# Tuning a nanobody against a bacterial Hpt domain

The target was a bacterial Hpt domain-containing protein: MFDLNKVMEMVEGDKELLKELLNLFFSDYPEKLAKIHHALEKNDAKTVYETAHSLKGACGNLGLSRAYNLSLEIEKMCKEGKLERVEEAYKKLVKELDEFKQFVSDINL

The binder was a nanobody, starting from this sequence: DVQLQESGGGLVQAGGSLRLSCAASGSTGDIIAMGWWRQAPGKEREFVARIIRGRLTKLADSVKGRFTISIDSAENTLALQMNRLKPEDTAVYYCFALARRRYWGQGTQVTVSS

This is the structural model for those sequences.
């Protein structure tokens, strides 16, 4: 379940700032997901790690706890040399972020 | 935590220019937006300018065309270039940073004499 209350408190009720932050995130995350996917095809653990780290930070700023944890799992798998295990977490992350985008669209800020 | 230190305020004649700076220190990697608010004597604090992720800028209508906001990401230093200053620009200018919460500086006085 998505909860924008933490992010709304962070912006002190400034809906225009919240909309700008969300729009920036929605423009950025698909590119980062594509970068992870491409890096996985090339067995490029460094790029997977760095991109997941970036997504983790962005998700944390928006209070997206589940997406944050999935990004963290991908980071850990890269550090442990277990790149073959990333695919499952990656698919869940894609689904989670796409669902968040739909959620924000449905509430029509 | 993030710490903010403003500088560059002072007294200037109408039509003049000032450049405000705000140095950010601490956990600066988490900063997603920075900006400026101001408060004139007897008035509520009002928005002046902000920059999101160092790229997306917004300025208040009252300062558009006269003020420019920028950030030096290498030094985590926010700048506000204020040109063609008017007496109504007289205020305490506060730097803010947005990360997991909003952080405020202590403010710097700008006084524009006629």
């Amino acid at each position: 379940m998505f909860d924008l209350n933490k992010v709304m408190e962070m912006v002190e009720g400034d809906k225009e700032l919240l909309k700008e932050l969300l729009n920036l995130f929605f423009s950025d995350y698909p590119e980062k997901l594509a970068k992870i996917h491409h890096a996985l095809e090339k067995n490029d653990a460094k790029t997977v790690y760095e991109t997941a780290h970036s997504l983790k930070g962005a998700c944390g700023n928006l209070g997206l706890s589940r997406a944050y944890n999935l990004s963290l799992e991908i980071e850990k798998m890269c550090k442990e040399g277990k790149l073959e295990r990333v695919e499952e977490a990656y698919k869940k992350l894609v689904k989670e972020l796409d669902e968040f985008k739909q959620f924000v669209s449905d509430i029509n800020l | 935590d993030v710490q903010l230190q403003e500088s560059g305020g002072g007294l200037v004649q109408a039509g003049g220019s000032l450049r405000l700076s705000c140095a950010a220190s601490g956990s600066t990697g988490d900063i997603i937006a920075m900006g400026w608010w101001r408060q004139a004597p007897g008035k509520e604090r009002e928005f002046v300018a902000r920059i999101i992720r160092g790229r997306l800028t917004k300025l208040a209508d009252s300062v558009k065309g006269r003020f420019t906001i920028s950030i030096d990401s290498a030094e985590n230093t926010l700048a506000l270039q204020m040109n063609r200053l008017k007496p109504e620009d007289t205020a305490v200018y506060y730097c803010f940073a947005l990360a997991r919460r909003r952080y405020w500086g202590q403010g710097t006085q700008v006084t524009v004499s006629s």

The site was mostly helical. One stretch of the target supplied hydrophobic Met10, Val11, Leu17, Leu21 and Leu24, along with acidic Glu16 and Glu20 and the loop residues Glu12 and Asp14. Another supplied His53, Ser54, Gly57, Ala58 and Asn61.

All structures and outcomes here were computed, with nothing measured in the lab. Nanobody residues are numbered sequentially along the chain, and each mutant was built on and compared with the parent sequence, the best design up to that point. The starting nanobody had no reliably predicted position on the target.

## 1. R50K

With R50K, in the nanobody's CDR2, computed binding went down. Lysine kept the positive charge but gave up arginine's broad, hydrogen-bonding tip. Neither version docked convincingly, so no contact could explain the difference.

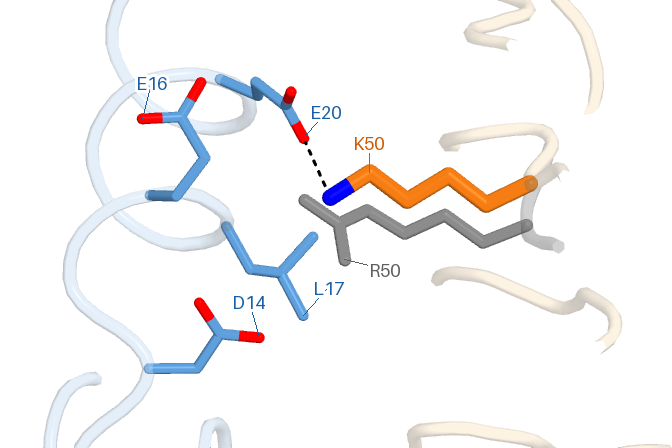
R50K near target Asp14, Glu16, Leu17 and Glu20, with the old side chain gray, the new one orange and target residues blue. Here and below, any dashes link polar atoms that lie close in one sampled model; the description keeps to bonds found in a majority of the models.

## 2. R101W

R101W, in CDR3, left the ranking essentially unchanged. Trading a flexible positive side chain for a large aromatic one still produced no trustworthy placement, and the parent stayed.

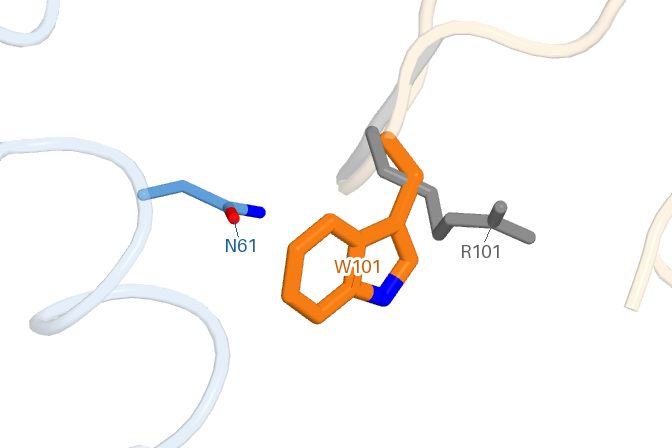
R101W near target Asn61, with the old binder laid onto the new pose.

## 3. I32L, L56M and R102I

The combination of I32L in CDR1, L56M in CDR2 and R102I in CDR3 ranked worse. It reshaped two hydrophobic side chains and removed a charge. With the binding geometry still uncertain, the decline could not be traced to any of them.

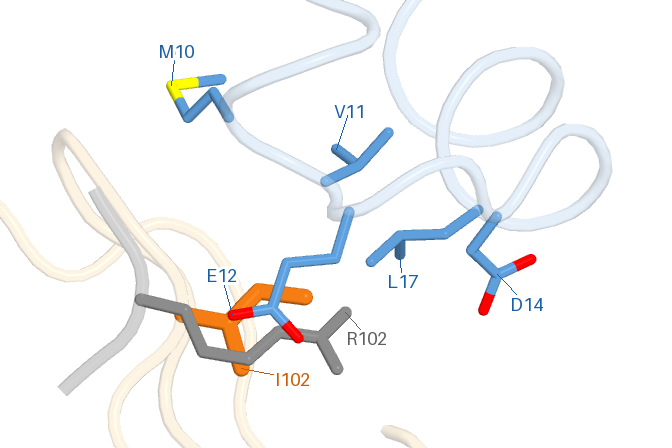
R102I near target Met10, Val11, Glu12, Asp14 and Leu17.

## 4. R50T, I52V and R53V

Predicted affinity decreased when R50T, I52V and R53V were made together. All three shortened CDR2 side chains, and two removed positive charges. There was again no dependable model of the complex to interpret, so the starting sequence remained the parent.

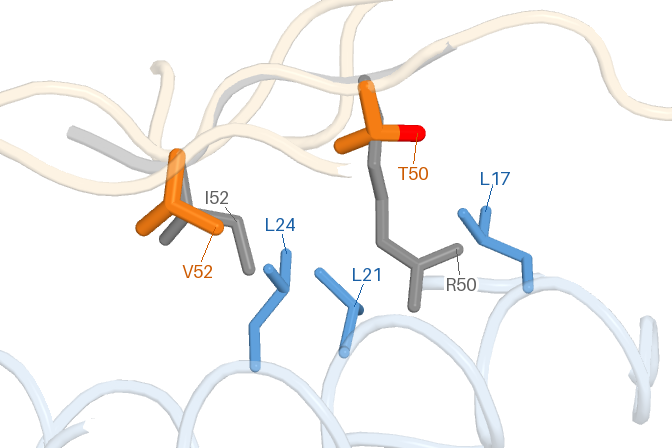
I52V and R50T near target Leu17, Leu21 and Leu24, with the old binder laid onto the new pose.

## 5. G29D, I32P and R100G

With G29D and I32P in CDR1 and R100G in CDR3, computed binding went up, and a well-defined complex appeared. The nanobody's Pro32 rested against target Leu21 and Asn61, while the backbone of Gly100 hydrogen-bonded to that same asparagine. Asp29 only grazed target His53, Lys56 and Gly57.

Proline may have stiffened CDR1, and glycine may have let CDR3 come closer, but their contributions could not be separated here. This mutant became the parent sequence.

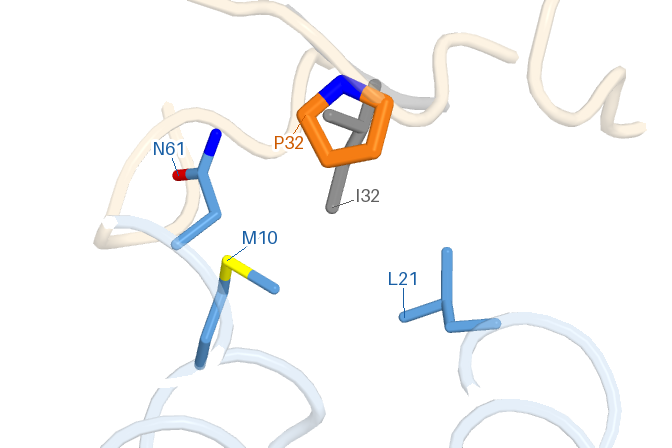
I32P near target Met10, Leu21 and Asn61.

## 6. I52Y

The predicted effect of I52Y was strongly negative. The nanobody's Ile52 had nestled against target Leu17, Glu20 and Leu24, whereas with tyrosine the complex could no longer be modelled reliably. The rigid aromatic ring was probably too bulky for that space.

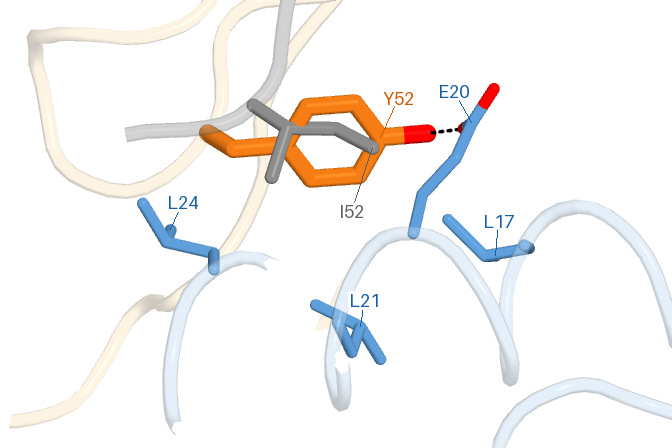
I52Y near target Leu17, Glu20, Leu21 and Leu24.

## 7. D29P, R50H and L98F

Together, D29P, R50H and L98F made little difference to predicted affinity. In the nanobody, Pro29 had no consistent partner. His50 kept Arg50's packing on target Leu17, but offered a hydrogen bond to Glu20 in place of salt bridges to Asp14 and Glu20. Leu98 in CDR3 had touched target Met10 and Leu17, while Phe98 reached Met10, Val11, Leu21 and Asn61.

Elsewhere, the nanobody's Arg102 took over the pairing with target Asp14, and Trp104 hydrogen-bonded to Glu12. Its Asp30 lost contacts with target Gly57 and Asn61, and Arg55 parted from Asp28. Gains and losses seemed to cancel, and the parent was kept.

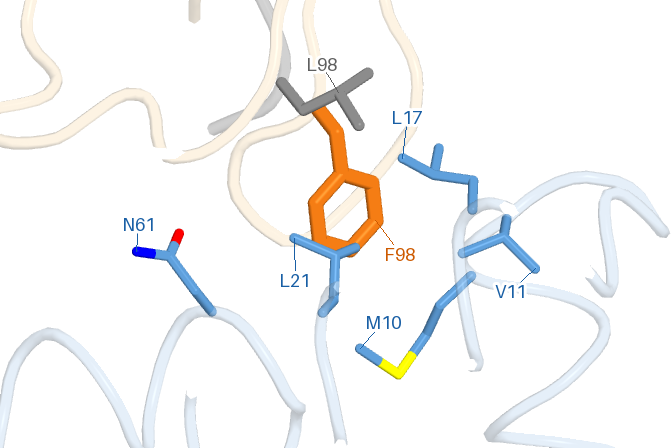
L98F near target Met10, Val11, Leu17, Leu21 and Asn61.

## 8. P32V

Computed binding went down with P32V. Valine still touched target Asn61 but lacked proline's contact with Leu21, which the nanobody's Ile52 picked up. Its Asp30 lost packing on target Gly57 and a hydrogen bond to Asn61, and its Arg53 came close to the like-charged target Lys32. Proline's ring may therefore have been holding the surrounding loop in place.

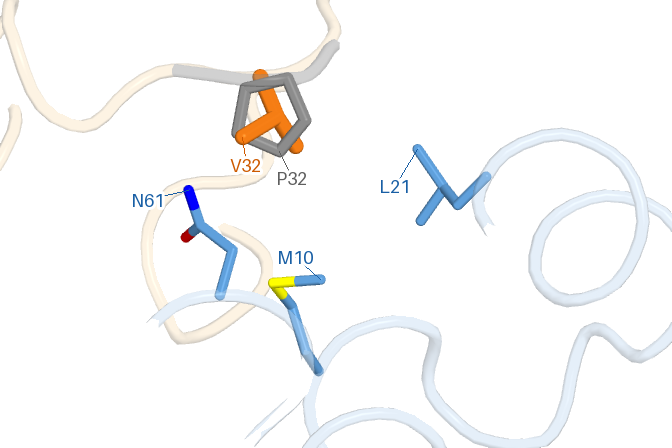
P32V near target Met10, Leu21 and Asn61.

## 9. R50T

On its own, R50T ranked far worse. The nanobody's Arg50 had lain across target Leu17 and formed salt bridges with Asp14 and Glu20. Short, neutral threonine left the model without a settled orientation. Reach probably mattered as well as polarity, since histidine had still touched Leu17 and Glu20 in mutant 7, albeit with other mutations present.

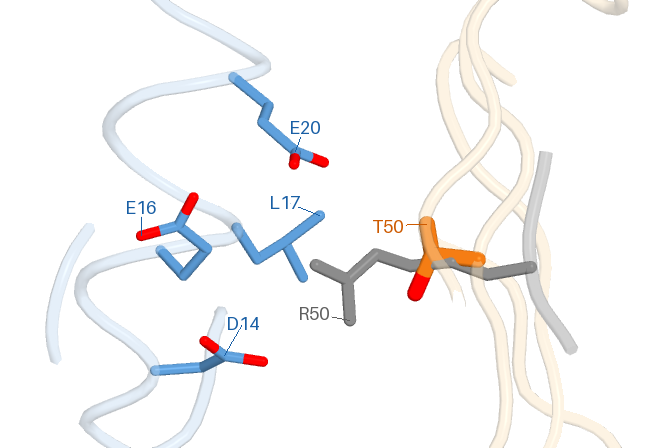
R50T near target Asp14, Glu16, Leu17 and Glu20.

## 10. P32N

Predicted affinity fell sharply with P32N. Proline's packing on target Leu21 and Asn61 gave way to an uncertain complex. Valine had at least stayed hydrophobic, whereas asparagine both freed the backbone and brought a polar amide toward a leucine, which may explain the larger penalty.

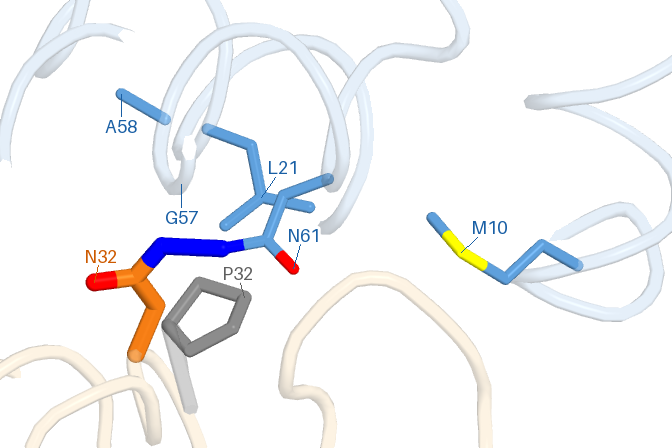
P32N near target Met10, Leu21, Gly57, Ala58 and Asn61.

## 11. G100N

G100N had a negative predicted effect. The backbone hydrogen bond from the nanobody's Gly100 to target Asn61 disappeared, and the new asparagine merely brushed Lys6, Met10 and Asn61. The nanobody's Asp30 also lost its packing on target Gly57 and its backbone bond to Asn61. Adding a side chain apparently disturbed a close fit shared by CDR3 and CDR1.

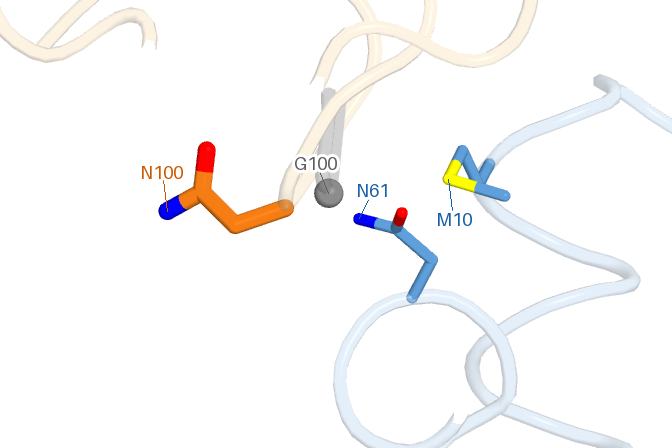
G100N near target Met10 and Asn61.

## 12. D30N and R55N

The pair of D30N in CDR1 and R55N in CDR2 increased predicted affinity. Like the aspartate before it, the nanobody's Asn30 sat against target Gly57 and hydrogen-bonded to Asn61, though the backbone bond was absent in this model. Asn55 made no lasting contact, giving up Arg55's packing on target Leu24 and salt bridge to Asp28.

The nanobody's Arg53 now paired with target Asp28, close to the positive Lys32, and its Lys58 leaned on target Glu16. These contacts did not clearly explain the gain or show which mutation caused it. Both were carried forward.

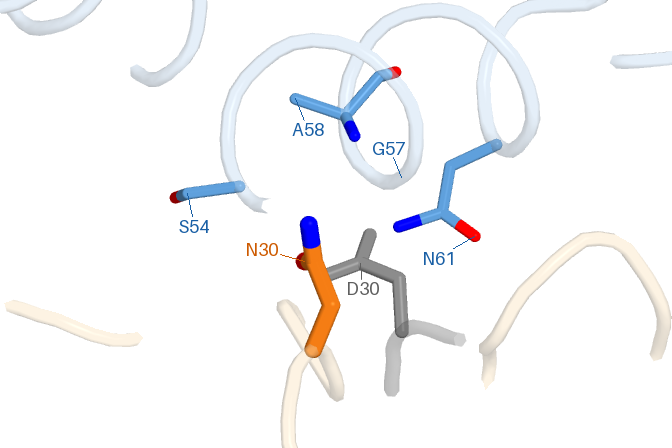
D30N near target Ser54, Gly57, Ala58 and Asn61.

## 13. R53G

R53G, in CDR2, ranked better. The nanobody's Arg53 had formed a salt bridge with target Asp28 while sitting near Lys32. Glycine lost both the attraction and the repulsion, and only skimmed target Leu24. The salt bridge was perhaps worth less than the cost of neighbouring positive charges, or the loop benefited from glycine's flexibility. Gly53 joined the parent sequence.

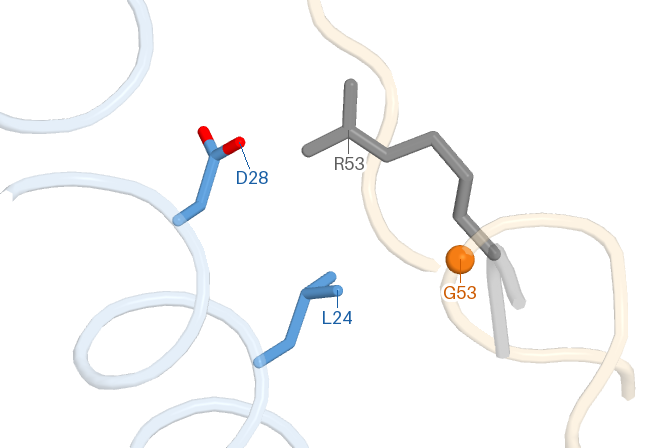
R53G near target Leu24 and Asp28.

## 14. L98D and G100S

Computed binding dropped steeply with L98D and G100S, and no credible docking remained. In the parent, Leu98 had covered target Met10 and Leu17, and Gly100 had bonded to Asn61 through its backbone. Aspartate brought a charge to a hydrophobic patch, while serine added a side chain where asparagine had already fared poorly. Either or both could have been responsible.

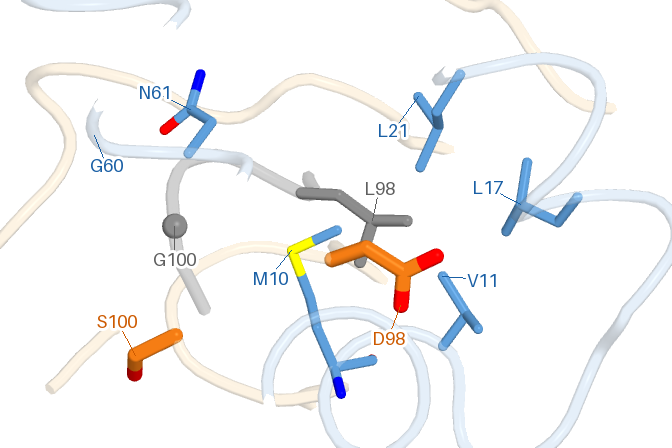
L98D and G100S near target Met10, Val11, Leu17, Leu21, Gly60 and Asn61.

## 15. I52V

The predicted effect of I52V alone was positive. In this parent, Ile52 had touched target Leu17 and Glu20, and valine kept only the Glu20 contact. The contacts alone did not account for the improvement, but the result with tyrosine also suggested a tight space, where trimming a carbon may have eased the fit. Val52 was retained.

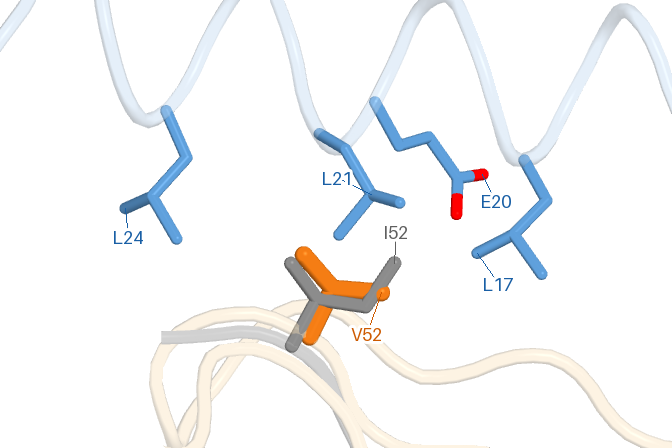
I52V near target Leu17, Glu20, Leu21 and Leu24.

## 16. N30W, R50S and L98V

Combining N30W, R50S and L98V greatly decreased predicted affinity, leaving the nanobody's placement unresolved. Bulky tryptophan replaced an asparagine that, in this parent, had fitted against target Gly57 and hydrogen-bonded to Asn61 and the Ser54 backbone. Serine removed the arginine that paired with target Asp14 and Glu20, and valine shortened the side chain covering Met10 and Leu17. Each was a plausible cause, and none was isolated.

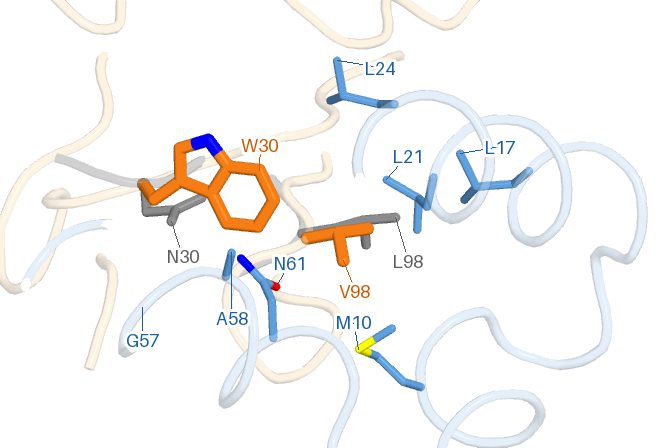
N30W and L98V near target Met10, Leu17, Leu21, Leu24, Gly57, Ala58 and Asn61.

## 17. L56V

With L56V, in CDR2, computed binding held about level. The nanobody's Leu56 had rested on target Glu20, and valine had no persistent contact. Its neighbour Thr57 instead packed against Glu20 and hydrogen-bonded to it, possibly making up the difference. The parent kept its leucine.

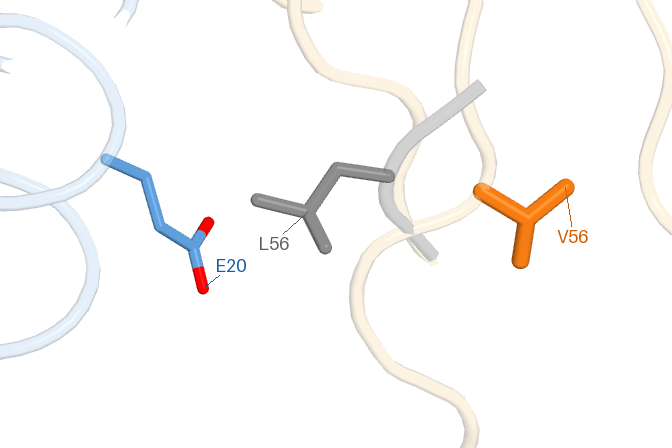
L56V near target Glu20.

## What this target wants from a binder

The best design was mutant 15, carrying G29D, D30N, I32P, I52V, R53G, R55N and R100G. It ranked far better than the start and had a confidently predicted interface.

Its sequence was: DVQLQESGGGLVQAGGSLRLSCAASGSTDNIPAMGWWRQAPGKEREFVARIVGGNLTKLADSVKGRFTISIDSAENTLALQMNRLKPEDTAVYYCFALAGRRYWGQGTQVTVSS

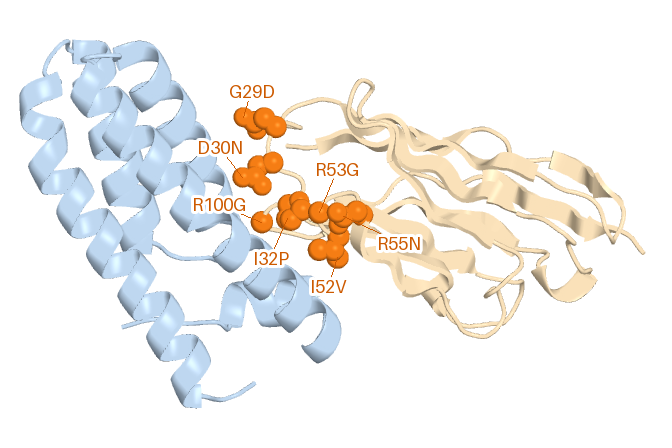
The whole final complex, with the target pale blue, the binder pale orange and side chains that differ from the start as orange spheres.

The predictions favored a close fit around target Asn61, where the nanobody's Asn30, Pro32 and Gly100 converged. Proline, which also packed on target Leu21, outranked valine and asparagine, and glycine outranked asparagine at position 100. Asp29 and Asn30 added hydrogen bonds to target His53 and the Ser54 backbone, respectively.

Along the target's acidic edge, the models favored positive side chains with reach. The nanobody's Arg50 paired with Asp14 and Glu20, Lys58 with Glu16, and Arg102 with Glu12, though only Arg50 was tested alone. Hydrophobic Leu98 covered target Met10 and Leu17, and phenylalanine was tolerated there in one combination. Compact residues were preferred at nanobody positions 52 and 53, while position 56 accepted leucine or valine.

The predictions argued against a bulky aromatic at nanobody position 52, a short side chain at 50, and replacing Pro32 or Gly100. They also disfavored arginine at 53, where a salt bridge came with a like charge close by.